Q: What is the target, and where does the binder sit on it?

A: The target is KhpA, an RNA-binding protein from Chloroflexota. The binder, a nanobody, lies along one of its strands and against the neighboring helices. Every complex here is a computed model, and every binding outcome is a prediction rather than a measurement.

Q: The target sequence is: MADNQEPKTPEELVKYIASNLVENTDEISIETVEEENKIILRLTVDENDKGKIIGKNGKIAKSIRNVLKLASTKDKNRYILEII

The starting nanobody is: QVQLVETGGGLVQPGGSLRLSCTASGFTLSDYSTNWVRQAPGKGLEWLSGISDGGDIIYYADSVKGRFTISRDNAKNTLYLQMNSLQPDDTAVYFCAKLPDSGSMTPDPPAFDIWGQGTQVTVSS

Predicted starting complex, target first:
Amino acid sequence: MADNQEPKTPEELVKYIASNLVENTDEISIETVEEENKIILRLTVDENDKGKIIGKNGKIAKSIRNVLKLASTKDKNRYILEII
Amino acid sequence: QVQLVETGGGLVQPGGSLRLSCTASGFTLSDYSTNWVRQAPGKGLEWLSGISDGGDIIYYADSVKGRFTISRDNAKNTLYLQMNSLQPDDTAVYFCAKLPDSGSMTPDPPAFDIWGQGTQVTVSS
Repeated sequence: MADNQEPKTPEELVKYIASNLVENTDEISIETVEEENKIILRLTVDENDKGKIIGKNGKIAKSIRNVLKLASTKDKNRYILEII
Repeated sequence: QVQLVETGGGLVQPGGSLRLSCTASGFTLSDYSTNWVRQAPGKGLEWLSGISDGGDIIYYADSVKGRFTISRDNAKNTLYLQMNSLQPDDTAVYFCAKLPDSGSMTPDPPAFDIWGQGTQVTVSS
């Protein structure tokens, strides 16, 4: 049985994945910015956690890429994650 | 055969703007993570920003967030860096570079395999 009864939004999924990768979960914030034909998810994390979102040795976590790809497939809008 | 060439550097006053371009030949930029790196006089390399192979993940260093914007024009096989609110400590040689594998981005120590020759940016009154 799923942990929630509604599908998570791309924003919620990215924040959830980030919360499992960082040390300081209290510093996570995300802002959604809509532009023509794209949606920008601006993820702010603690300075020491930025590398953990991108991944060890700079490899992007596949779960993050999968969320963005799936969201873009379902919507007309392109999803972009900005890690700031 | 493969090459990255930066253009757009120059002298600019504090508070000014410049747009750097980096054109690739011999390979397709959008197959790789491509990045901007700078080296100030007497300093080490600083990774400024990167854009993933799909263009769906973008990174900015704290030193430039809010002032610099990375973008890529796949039809022109060209990477851009729009630099606004330039200050004297932005003075550096700016390089574009690519990672060898798709799906990688750095703020860890970079393993870039192809670099441009660099373009000088000087911010001075």

With residues numbered sequentially along each chain, not by an antibody scheme, what holds the two together?

A: In the binder's CDR2 and adjoining framework, Asp56, Ile58 and Tyr60 form backbone hydrogen bonds with the target strand at Leu81 and Ile83. Binder Asp53 and Asp62 make salt bridges to target Arg65 and Lys50, respectively. In CDR3, Met105 bonds backbone to backbone with target Gly58. This design is the first template, the best so far, on which changes are made.

Q: What happens with p.Gly54Glu and p.Asp56Gly in CDR2?

A: The variant comes out far behind in the prediction. In the template, binder Gly54 hydrogen-bonds to target Arg78, and Asp56 to target Leu81. The variant has no reliable placement, and neither change can be blamed alone.

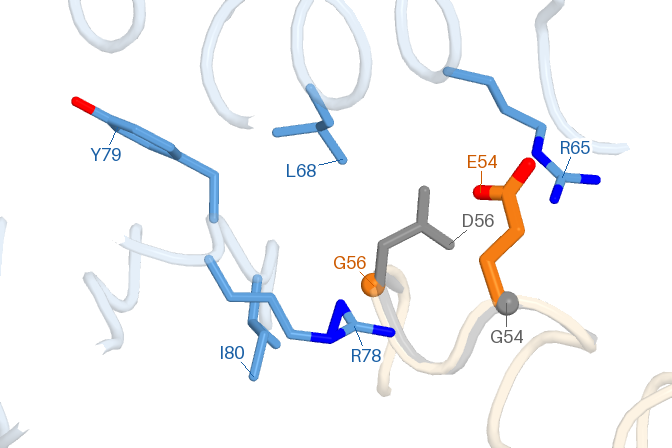
Changes p.Gly54Glu and p.Asp56Gly on the template's pose near target Arg65 and Arg78, with old side chains gray, new ones orange and target residues blue. The close-ups each come from a single predicted structure, whose polar contacts are dashed; the text follows the consensus of the predictions, so the two can differ.

Q: And p.Gly54Lys with p.Ile58Leu?

A: This one is about level with the template in the prediction, so it is not kept. Binder Leu58 retains isoleucine's backbone bonds and its packing against target Ile80 and Glu82. Binder Lys54 loses the bond to target Arg78 and only grazes that residue and Arg65, both positive like itself.

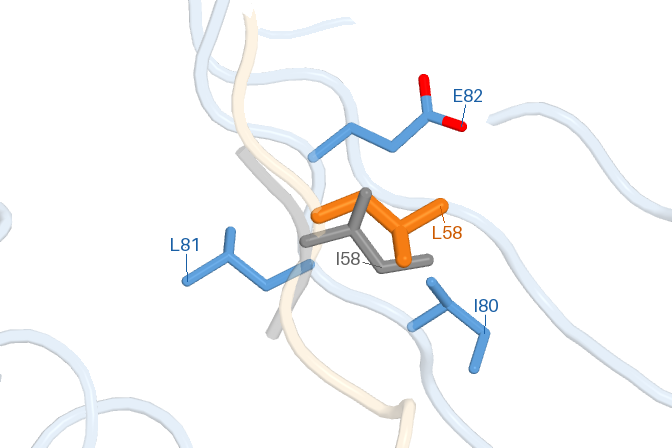
The p.Ile58Leu change beside target Ile80, Leu81 and Glu82.

Q: What does p.Pro107Ser do in CDR3?

A: It is expected to give a much weaker binder. Binder Pro107 only brushes target Gly51 and Ile54, yet with serine the complex becomes uncertain. A small polar group may suit this greasy spot poorly.

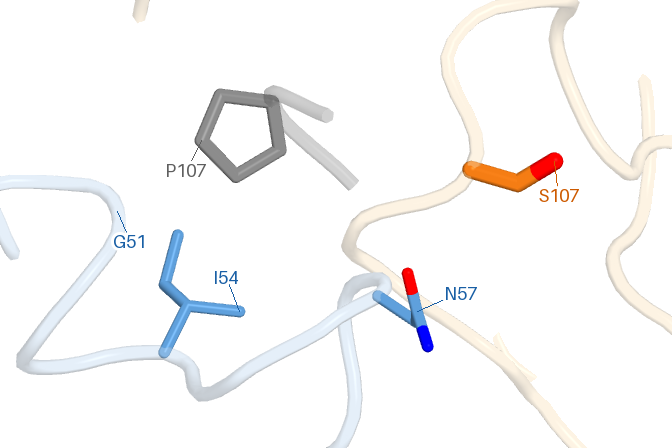
The p.Pro107Ser change on the template's pose, near target Gly51 and Ile54.

Q: Suppose p.Pro107Ser comes with p.Asp108Leu?

A: The pair also falls far behind the template in the prediction. Binder Asp108 has no consistent target partner, and leucine there does not restore the defined placement lost with Ser107.

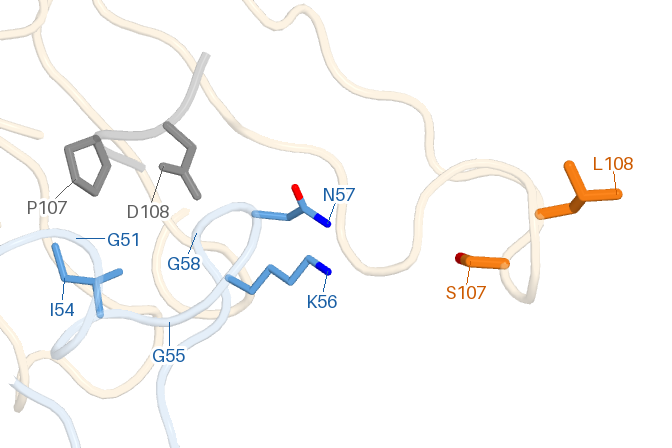
Changes p.Pro107Ser and p.Asp108Leu on the template's pose, near target Ile54 and Asn57.

Q: How about p.Ser52Arg in CDR2?

A: A much weaker binder is expected. Binder Ser52 makes no lasting target contact, so lost contacts do not explain why the variant cannot be placed. A bulky, positive arginine might crowd the loop or repel target Arg65.

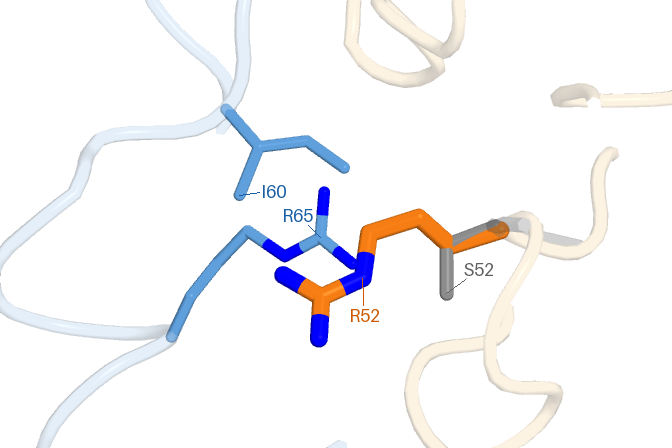
The p.Ser52Arg change on the template's pose, near target Ile60 and Arg65.

Q: What of p.Asp53Glu with p.Asp108Tyr?

A: In the prediction, they land far behind. Binder Asp53 pairs with target Arg65, while Asp108 has no steady partner. Glutamate keeps the charge, yet no dependable complex emerges; its extra length or the bulky tyrosine could be responsible.

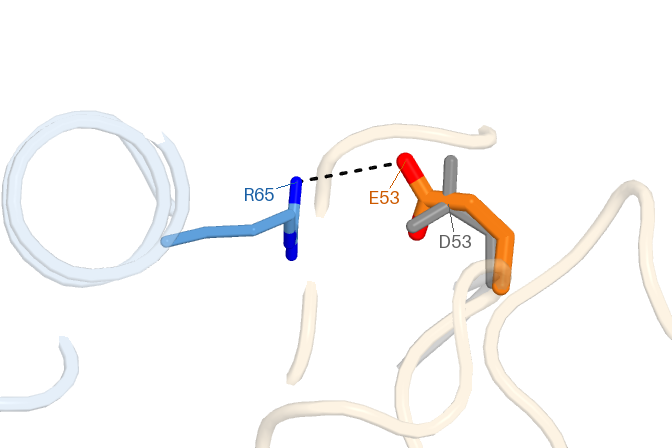
The p.Asp53Glu change beside target Arg65.

Q: How does p.Ile58Ala fare?

A: It is expected to be a far weaker binder, with no trustworthy pose. Alanine could still make backbone bonds, so the likely loss is the side-chain bulk that binder Ile58 rests against target Ile80 and Glu82.

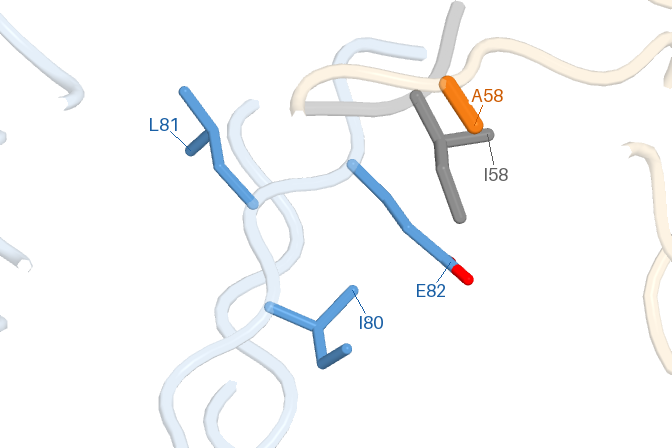
The p.Ile58Ala change beside target Ile80 and Glu82.

Q: And p.Asp56Gln?

A: It comes out far behind in the prediction. Binder Asp56 bonds to target Leu81 through its backbone, which glutamine also has, so that contact does not explain the variant's uncertain placement. The negative charge may matter near target Arg65.

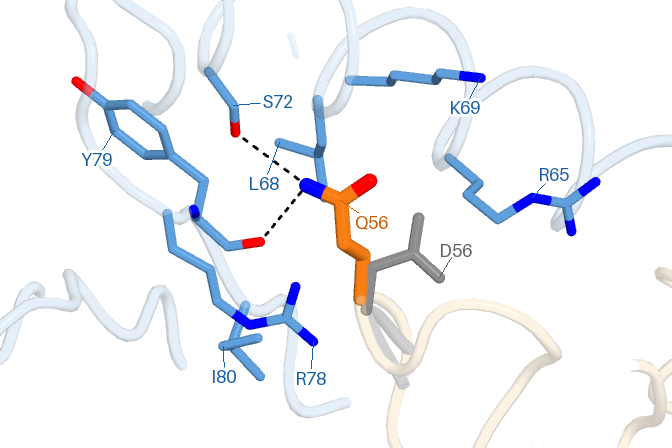
The p.Asp56Gln change near target Arg65, Lys69 and Arg78.

Q: What about p.Gly55Met in CDR2 with p.Met105Val in CDR3?

A: Together they are expected to make a much weaker binder. Binder Gly55 lightly touches target Arg78 and Ile80, and Met105 bonds to target Gly58; the variant's contacts are unresolved. Either crowding at the glycine position or a branched valine could disturb a loop.

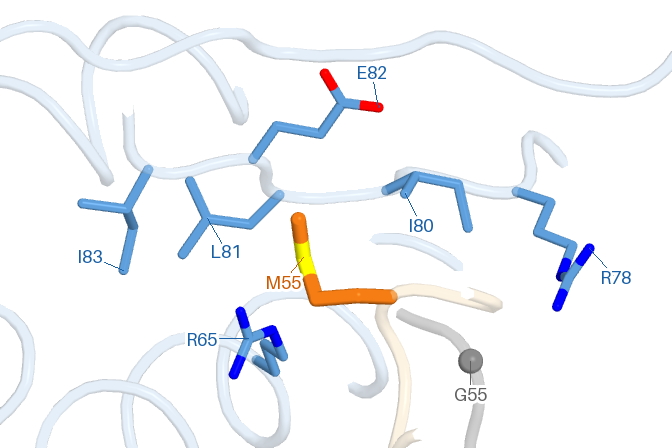
The p.Gly55Met change near target Arg78 and Ile80.

Q: What follows from p.Ile57Asp in CDR2 with p.Pro107Phe?

A: The prediction puts this variant far behind, without a clear pose. Binder Ile57 lies against target Arg65, and aspartate gives up that nonpolar surface. Phenylalanine may also be too bulky where proline skims target Ile54, but the effects cannot be separated.

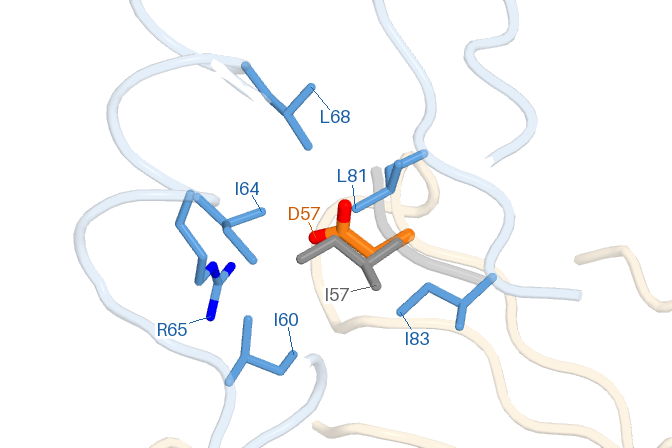
The p.Ile57Asp change on the template's pose, near target Ile64, Arg65 and Leu81.

Q: And p.Asp56Val?

A: Again, a much weaker binder is expected. The template's backbone bond to target Leu81 gives way to an uncertain arrangement. Alongside the glycine and glutamine variants, this suggests that aspartate's own charge or shape matters.

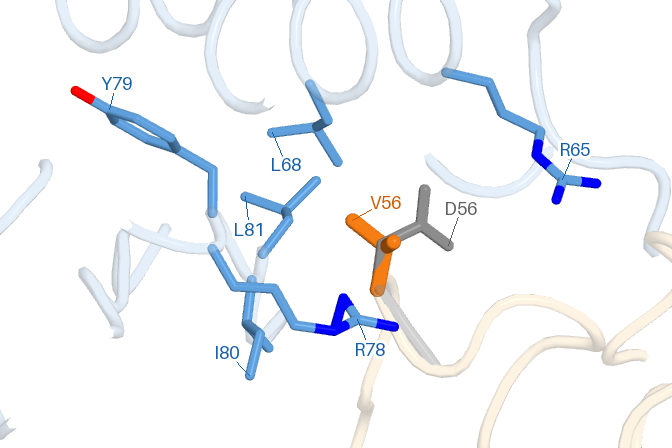
The p.Asp56Val change on the template's pose, near target Arg65 and Leu81.

Q: Where does p.Tyr59Thr, in CDR2, come out?

A: Far behind in the prediction. Binder Tyr59 leans on target Ile54, and the threonine variant has no settled position. Threonine is probably too short to replace the ring's packing.

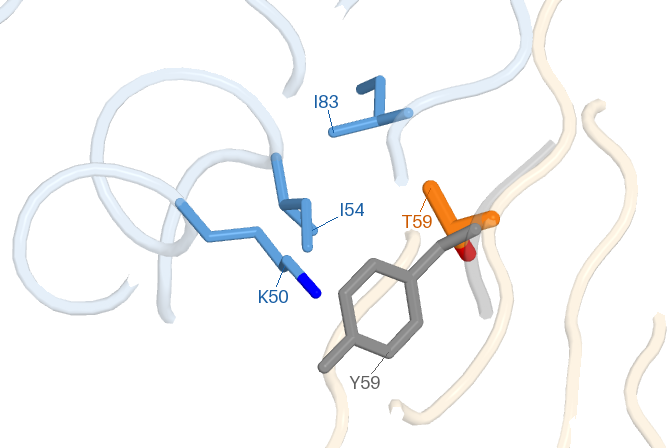
The p.Tyr59Thr change near target Lys50, Ile54 and Ile83.

Q: What about p.Pro107Met?

A: It is expected to be a much stronger binder and becomes the template. Where proline scarcely reaches the target, methionine nestles against target Lys50 and Ile54. Binder Asp62 also gains a backbone hydrogen bond to target Glu47. A long, flexible, nonpolar side chain seems to fill space that proline and serine cannot.

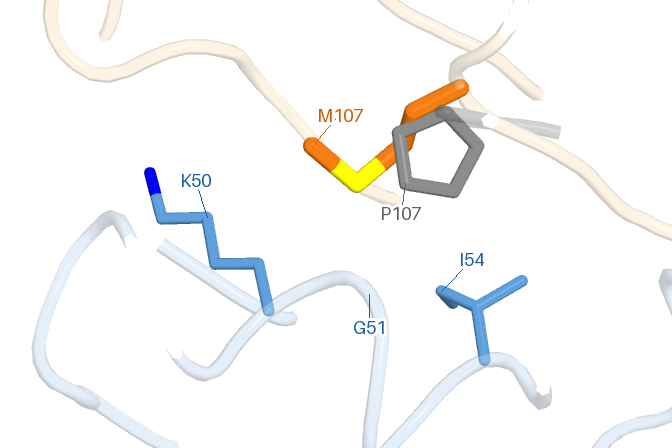
The p.Pro107Met change beside target Lys50, Gly51 and Ile54.

Q: On that template, what do p.Gly55Val and p.Ser102Glu do?

A: They leave the variant far behind in the prediction, with no reliable pose. Binder Gly55 just skims target Arg78 and Ile80, and Ser102 in CDR3 has no regular contact. Both variants replacing Gly55 fare badly, hinting that the loop needs glycine, though neither isolates it.

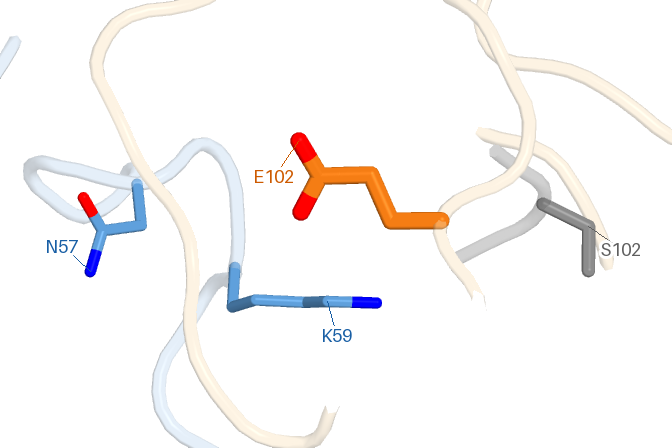
The p.Ser102Glu change on the template's pose, near target Asn57 and Lys59.

Q: And p.Ile58Leu by itself?

A: It comes out ahead in the prediction and joins Met107 in the template. Leucine keeps the same packing against target Ile80 and Glu82 and the same backbone bonds. Elsewhere, binder Asp53 switches its salt bridge from target Arg65 to Lys62, binder Ile57 meets that lysine, and binder Tyr60 meets target Ile84. Leucine's different branching may let the segment settle more closely.

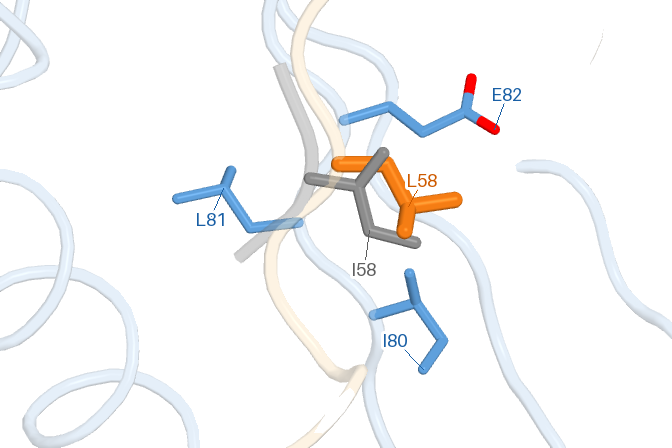
The p.Ile58Leu change beside target Ile80, Leu81 and Glu82.

Q: How do p.Asp53Gln and p.Asp56Tyr fare together?

A: A much weaker binder is expected. In this template, binder Asp53 forms a salt bridge with target Lys62, and Asp56 with target Arg65. Removing both negative charges plausibly explains why the variant cannot be placed with confidence.

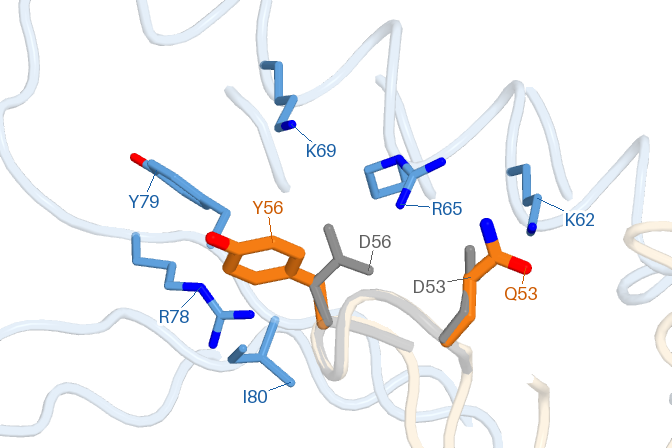
Changes p.Asp53Gln and p.Asp56Tyr on the template's pose, near target Lys62 and Arg65.

Q: What about p.Leu58Val with the CDR3 change p.Ser104Gly?

A: This variant comes out behind in the prediction. Valine keeps the backbone bonds and the contact with target Glu82, but loses Ile80. Binder Ser104 grazes target Asn57 and Lys62, and glycine only Asn57. Binder Ile57 also loses target Ala61 and Lys62, while binder Asp53 returns to target Arg65. Valine's shorter reach is a likely cause, though glycine may contribute.

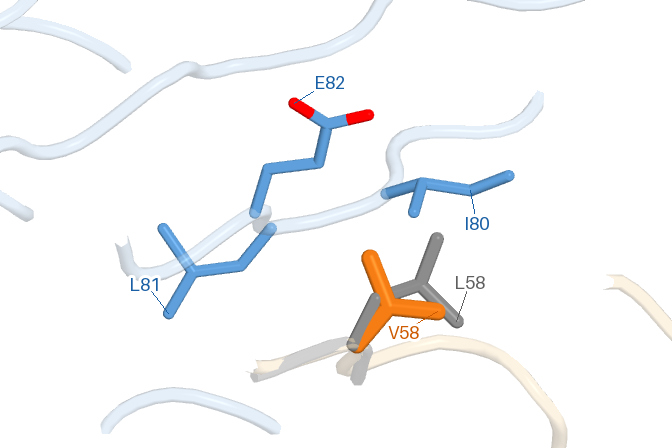
The p.Leu58Val change beside target Ile80 and Glu82.

Q: And p.Ser33Gly in CDR1 with p.Gly54Glu?

A: This is expected to be a stronger binder and becomes the template. Binder Glu54 keeps the backbone bond to target Arg78, lies against target Arg65, and adds salt bridges to it and target Lys69. Binder position 33 has no steady contact before or after. Binder Asp53 moves from target Lys62 to Arg65, binder Ile57 loses that lysine, and binder Met105 trades a backbone bond with target Asn57 for packing against target Ala61.

Charge pairing is a plausible reason, but neither change is isolated. The earlier Glu54 variant may have suffered from losing Asp56, although its template also differs.

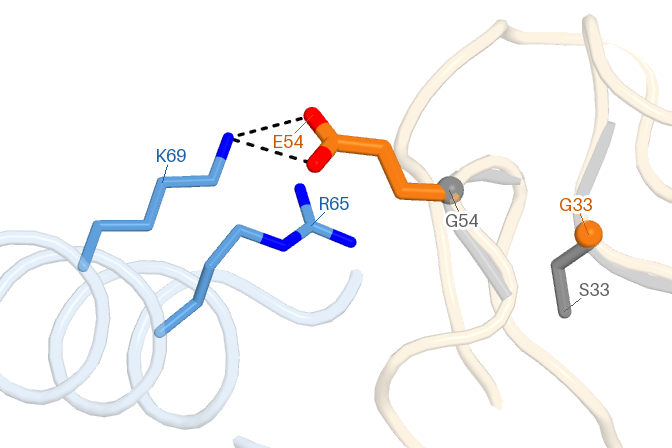
Changes p.Gly54Glu and p.Ser33Gly, with target Arg65 and Lys69.

Q: Which design is best overall?

A: The one carrying p.Ser33Gly, p.Gly54Glu, p.Ile58Leu and p.Pro107Met. It is expected to be a much stronger binder than the start, and its interface is modeled with confidence.

Its sequence is: QVQLVETGGGLVQPGGSLRLSCTASGFTLSDYGTNWVRQAPGKGLEWLSGISDEGDILYYADSVKGRFTISRDNAKNTLYLQMNSLQPDDTAVYFCAKLPDSGSMTMDPPAFDIWGQGTQVTVSS

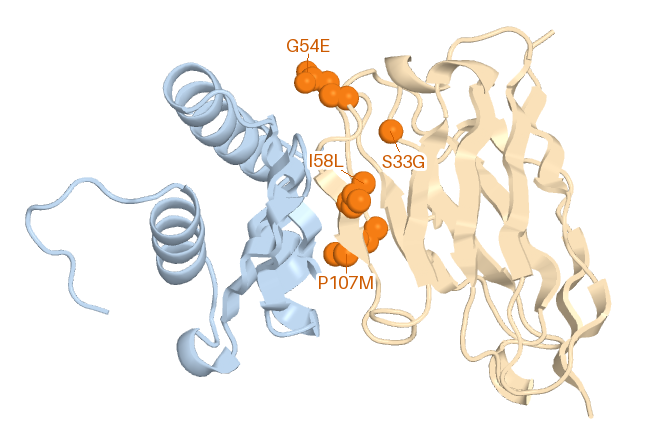
The final complex, with the target pale blue, the binder pale orange and side chains that differ from the start as orange spheres.

Q: What does this target want from a binder?

A: The predictions favor backbone pairing from binder positions 56, 58 and 60 to target Leu81 and Ile83. Beside it, they favor an acidic cluster of binder Asp53, Glu54 and Asp56 around target Arg65, with Glu54 also reaching target Lys69. Binder Asp62 supplies another acid for target Lys50.

They also favor nonpolar side chains with enough reach: binder Leu58 against target Ile80, Ile57 and Met105 against target Ala61, and Tyr59 and Met107 against target Ile54.

They disfavor replacing binder Asp56, shrinking positions 58 or 59, serine at 107 and arginine at 52. On less direct evidence, they favor leaving binder Gly55 alone.